Substitutions in a minibinder against a Hymenolepis diminuta protein

The target is the Ribosomal_L12_N domain-containing protein of Hymenolepis diminuta.

Target sequence: MHIIGDRRFHRTSSYTSFSDSSNMPSEAEIETALKAKAVNGKITVKDVLAALPGLGVATDKVETHLNEKKDANNHVDLGETITFIASL

Starting binder, 90 residues: DLLKIISAIDDIKDNIKIIKIIKKAMKQLIKKIKQIIKKLAQNPGHSDSEKLKKEIIKKTKLLTSFTKTIKKNKRDIIEDIITIIKLLLA

Predicted starting complex, target first:
Amino acid sequence: MHIIGDRRFHRTSSYTSFSDSSNMPSEAEIETALKAKAVNGKITVKDVLAALPGLGVATDKVETHLNEKKDANNHVDLGETITFIASL
Amino acid sequence: DLLKIISAIDDIKDNIKIIKIIKKAMKQLIKKIKQIIKKLAQNPGHSDSEKLKKEIIKKTKLLTSFTKTIKKNKRDIIEDIITIIKLLLA
Repeated sequence: MHIIGDRRFHRTSSYTSFSDSSNMPSEAEIETALKAKAVNGKITVKDVLAALPGLGVATDKVETHLNEKKDANNHVDLGETITFIASL
Repeated sequence: DLLKIISAIDDIKDNIKIIKIIKKAMKQLIKKIKQIIKKLAQNPGHSDSEKLKKEIIKKTKLLTSFTKTIKKNKRDIIEDIITIIKLLLA
């Protein structure tokens, strides 16, 4: 009598656990990551770009936005940047 | 001119750091994509198949974005090297 096939059937239940790590980050998660590198409500373009991969955020579109918004010292407004990233 | 050379060197360091961070994230992303593909192959037609396919597409778009950023940062490093050479030869 060969019953081994029933154990294979129980392995399929693990598929439902894949959905959690791919979600877009919350505004709070973005704020936490960027606020640690900000000074006086400003953050460098490079510090934002360095934080994006860990948040699972596309870097090319954010880089285009940052280059449009940066000041002469390559800083962007922290609040505006958090709002923009959260809107993606 | 010395200040400009120092600035270019600092920009090279920043770009190298960003490339390293992105490459590490890409390795994790490829590993996750492989795991999803393996599960789709092991149980074709499962009710979660459409969700898993959407996850692959989303993660693949991230890989493309990360690759574009690496290519730009590599070009920026080359430009910084050229800047340093021009200042040293002037």

Every structure and every verdict on binding here is computed rather than measured.

Once N43M+D48M is made, the predicted interaction with the target stays about the same. The binder's loop residue N43 rests against target Y15, which D48 only grazes, and neither methionine keeps a steady contact. This loop contact appears dispensable, and the starting design remains the incumbent.

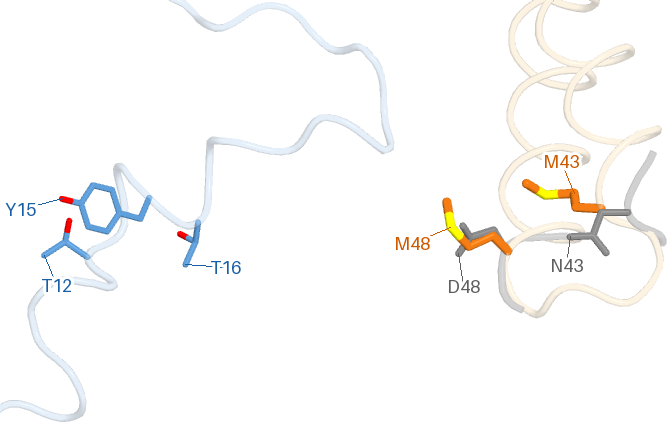
D48M and N43M near target T12, Y15 and T16, with old side chains gray, new ones orange and target residues blue. Here and below, any dashes link polar atoms that lie close in one sampled model; the text counts only contacts that most of the models share.

Binding-wise, the I22M+E55Q+S65R+K68H candidate is predicted to be severely impaired, with no reliable placement on the target. In the incumbent's second helix, S65 hydrogen-bonds to target T59 and D60, and K68 forms a salt bridge with D60. Arginine may be too large for the serine's close fit, though four substitutions share the blame.

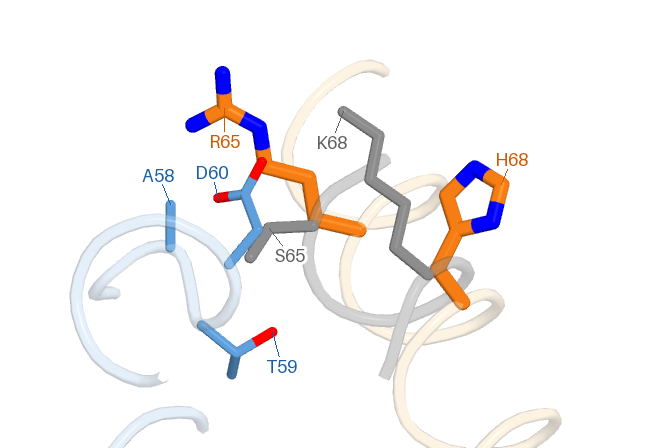
S65R and K68H beside target A58, T59 and D60.

Applied to this binder, H46G+K68R is predicted to be neutral for binding and is not kept. Glycine gives up the loop's contact between binder H46 and target Y15, again at no apparent cost. Arginine retains the positive charge and the salt bridge with target D60.

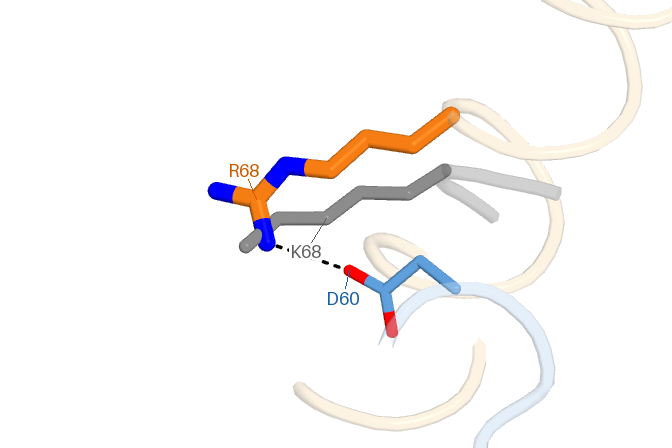
K68R beside target D60.

Once I18S+S65G+F66W+T69F is made, the modelled interaction is badly undermined and no dependable pose emerges. Serine shortens the first-helix side chain that lies against target K46 and L49. The other substitutions remove two hydroxyls that bond to target T59 and add bulk beside it, so both lost bonds and crowding are plausible causes.

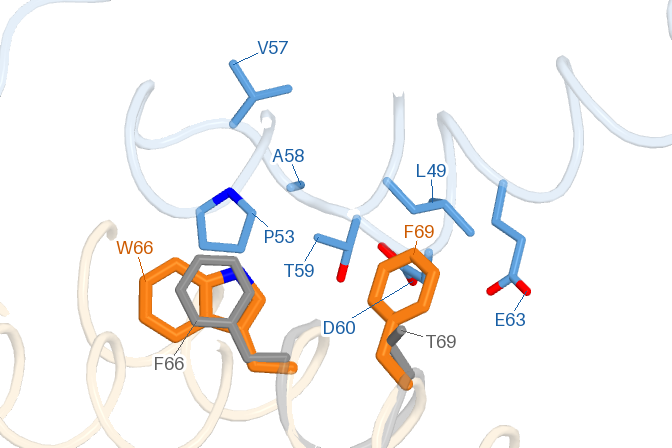
T69F and F66W laid onto the earlier pose, with target L49, P53, V57 to D60 and E63.

Binding-wise, the D11N+I22L+S47P+K51R candidate is predicted to be improved, and it becomes the incumbent. The pose shifts, and binder L22 lightly touches target P53 and T59, where isoleucine grazed only P53. The other three new residues make no steady target contact, so the contacts do little to explain the gain.

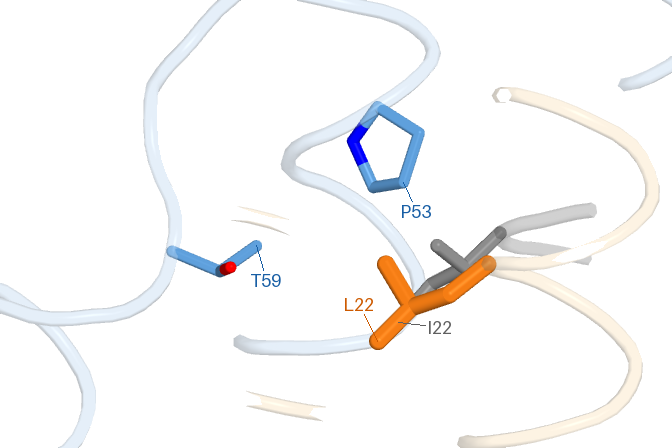
I22L near target P53 and T59.

Applied to the new incumbent, D14E+I18T+K59R+K68R is predicted to be strongly detrimental to binding. The pose moves, and binder position 14 trades a salt bridge with target K46 for a place near the like-charged D47. The smaller, more polar T18 barely reaches target K46, whereas isoleucine covered K46, L49 and A50. Binder R68 still pairs with target D60, so the first helix is the likelier source of trouble.

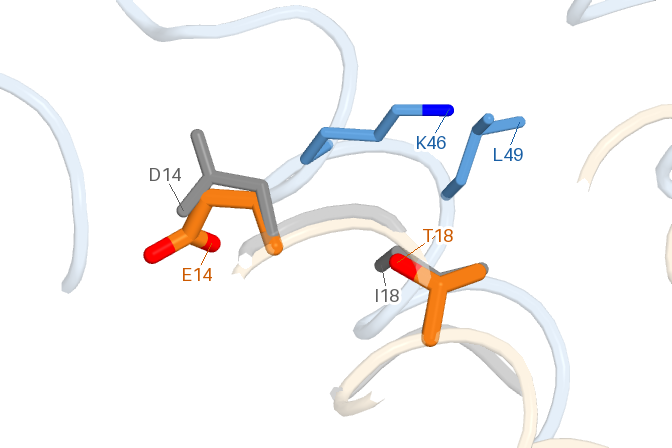
I18T and D14E near target K46 and L49, with the old binder laid onto the new pose.

Once D14G+I21H+L29K+S65A is made, the predicted interaction is greatly weakened, and the binder finds no convincing position. The substitutions remove the acid paired with target K46, put polar side chains where hydrophobic ones met target A50 and F18, and delete the hydroxyl bonding near target T59 and D60. Any of these could matter.

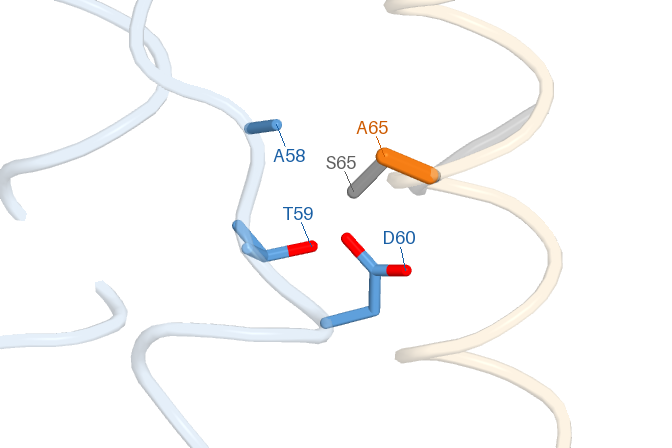
S65A laid onto the earlier pose, beside target A58, T59 and D60.

Binding-wise, the I18L+K72N candidate is predicted to be improved, and both substitutions are carried forward. Binder L18 sits against target L49 and A50 and leaves K46, while N72 replaces a salt bridge to target E63 with a hydrogen bond. Binder L22 now settles onto target P53 and binder T69 gains a bond to E63, although a few other contacts lapse. The gain may reflect better seating of both helices, and neither substitution can claim it alone.

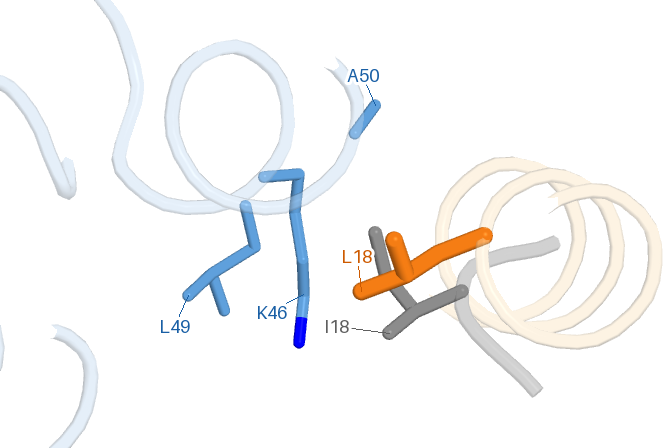
I18L beside target K46, L49 and A50.

Applied to this incumbent, L18I+D48E+E55Q+F66H is predicted to be highly detrimental to binding. Isoleucine regains target K46 but loses L49. Histidine hydrogen-bonds to target T59 but gives up the phenylalanine's contact with P53. That bond and a new contact from binder E48 to target F18 do not compensate, suggesting that hydrophobic cover of L49 and P53 matters more.

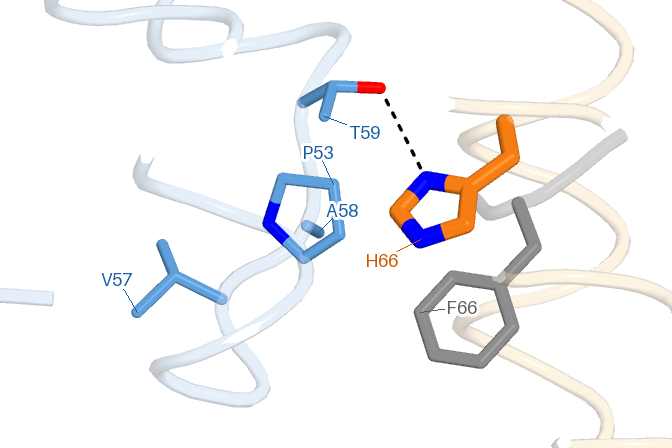
F66H among target P53, V57, A58 and T59.

Once L22E+N72D is made, the computed interaction deteriorates sharply and no credible pose remains. One new carboxylate replaces the leucine against nonpolar target P53, and the other replaces the amide bonded to acidic target E63. Burying a charge and bringing like charges together are both likely costs, which this pair cannot separate.

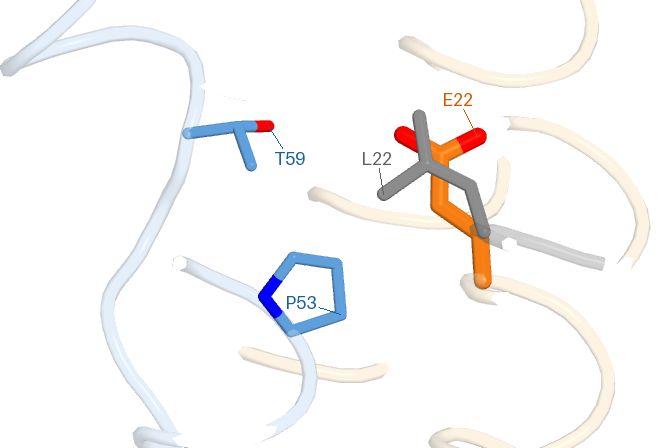
L22E near target P53 and T59.

Binding-wise, the L18Y+E55D+K58R+N73K candidate is predicted to be heavily impaired. Tyrosine bonds to the backbone of target L49 and reaches P53 but leaves A50. Binder R58 moves from target S21 to N23, M24 and G56, while K73 swaps a hydrogen bond to target K46 for a salt bridge with E63. The pose shifts and binder A25 loses target P53, so the new polar contacts may come at the expense of the overall fit.

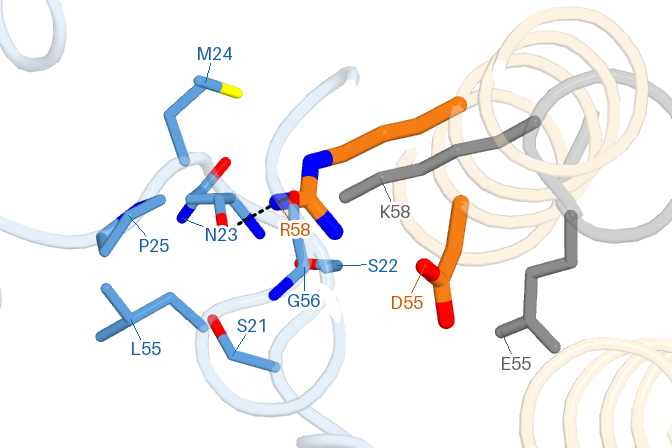
K58R and E55D near target S21 to P25, L55 and G56.

Applied to the incumbent, L18I+R51K+E55L+K59M is predicted to be detrimental to binding. In a shifted pose, binder I18 meets target K46 instead of L49 and A50, and methionine cannot keep the lysine's hydrogen bond to target S21. Both returns to isoleucine lose L49, which hints that leucine's shape suits this patch better, though other substitutions accompany each.

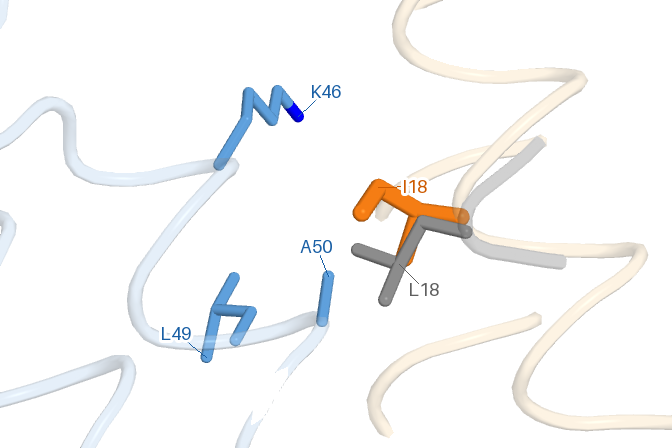
L18I beside target K46, L49 and A50.

Once N15A+S65N+N73D+D76Y is made, the predicted interaction is severely undermined. Binder N65 still touches target A58 and D60, but the hydrogen bonds to T59 disappear. Binder positions 15 and 76 lose their polar links to target K46, and D73 gains a salt bridge there while sitting close to the like-charged E63. Binder T69 and N72 both let go of E63, suggesting a broad disruption of the second helix's bonding.

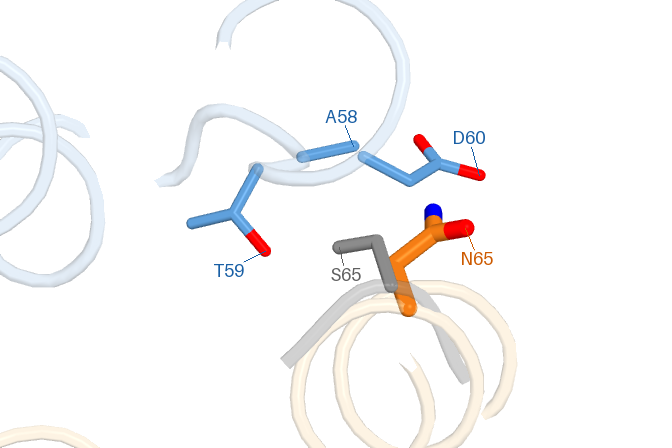
S65N beside target A58, T59 and D60.

Binding-wise, the N15A+Q28V+E55Y+K68R candidate is predicted to be essentially unchanged, and the incumbent stays. Alanine replaces a hydrogen bond to target K46 with simple contact, so that bond seems expendable and N15A is unlikely to explain the previous loss alone. Binder Y55 only brushes target D20, and V28 and R68 make no steady contact.

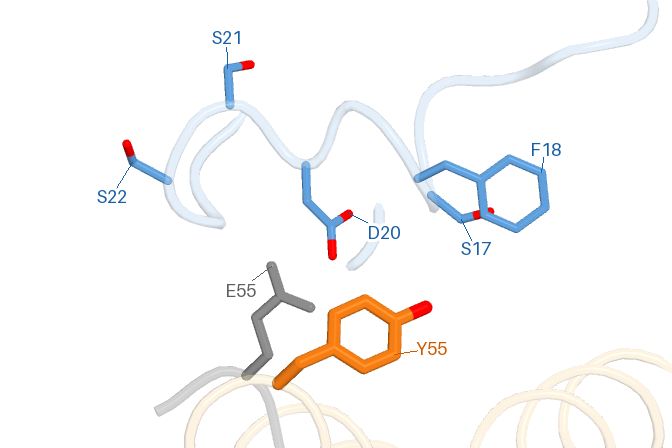
E55Y near target S17, F18, D20, S21 and S22.

Applied to the incumbent, E55L+S65H is predicted to be very damaging to binding, leaving no trustworthy pose. Binder E55 has no steady target contact, and an earlier candidate carrying E55L still docked. Suspicion therefore falls on histidine, whose ring probably cannot fit where serine nestles against target A58 to D60.

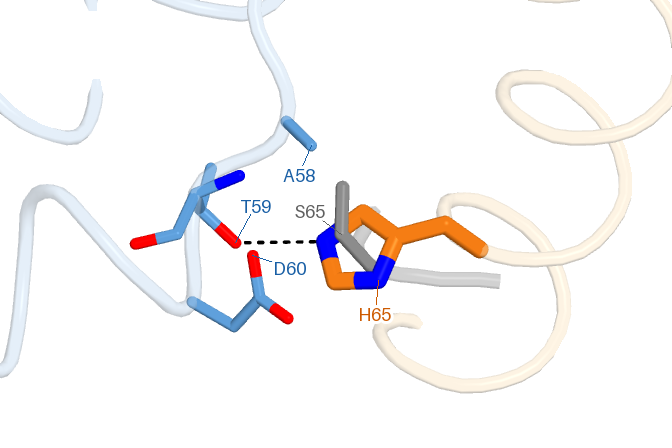
S65H beside target A58, T59 and D60.

Once I21M+K32V+S65N+T69Y is made, the modelled interaction is again greatly weakened, with no settled pose. Binder I21 and K32 have only marginal contacts, whereas S65 and T69 both hydrogen-bond to target T59, and T69 also bonds to E63. Enlarging both small residues probably breaks this close approach.

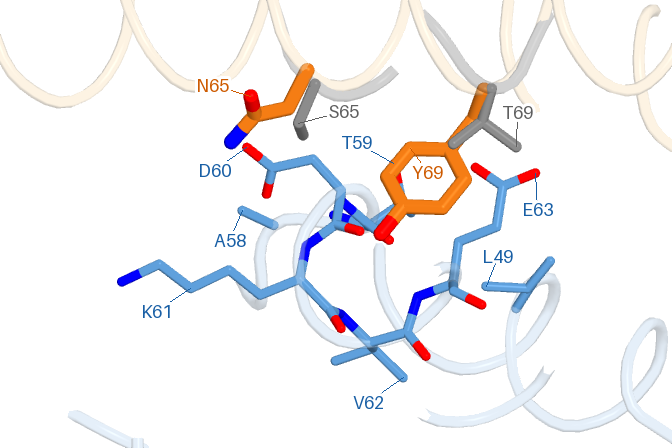
T69Y and S65N laid onto the earlier pose, with target L49 and A58 to E63.

The best design overall carries D11N+I18L+I22L+S47P+K51R+K72N. It is predicted to bind far better than the start, with a confidently modelled interface.

Final sequence: DLLKIISAIDNIKDNIKLIKILKKAMKQLIKKIKQIIKKLAQNPGHPDSERLKKEIIKKTKLLTSFTKTIKNNKRDIIEDIITIIKLLLA

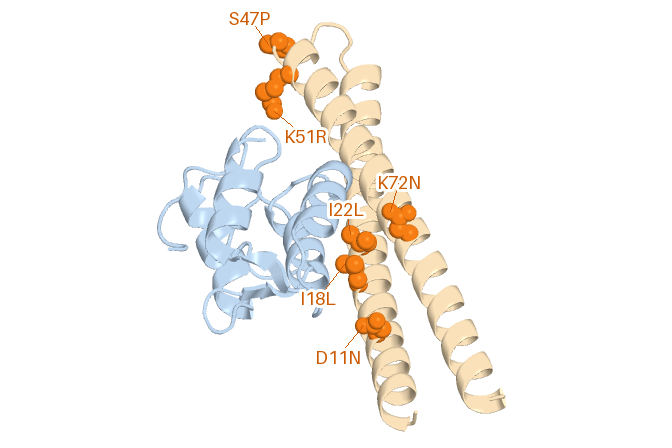
The whole final complex, with the target pale blue, the binder pale orange and side chains that differ from the start as orange spheres.

The predictions favor a binder that lays hydrophobic side chains over target L49, A50 and P53, here L18, L22, A25 and F66, with binder L62 covering target G56 to A58. Beside these they favor small hydroxyl residues at binder 65 and 69, bonded to target T59, and neutral hydrogen-bond donors, T69 and N72, facing target E63. Every candidate that replaces S65 fares far worse, whether the replacement is smaller or larger, so both its size and its hydroxyl appear to matter, although it is never changed alone.

Around this core, the favored design meets target K46 with binder N73 and D76, and target S21 with binder K58 and K59. The early loop contacts to target Y15, the hydrogen bond from binder N15, and the choice of lysine or arginine at binder 68 appear to matter little. The predictions argue against extra bulk near target T59, acids facing target P53 or E63, and giving up hydrophobic cover for an added polar contact.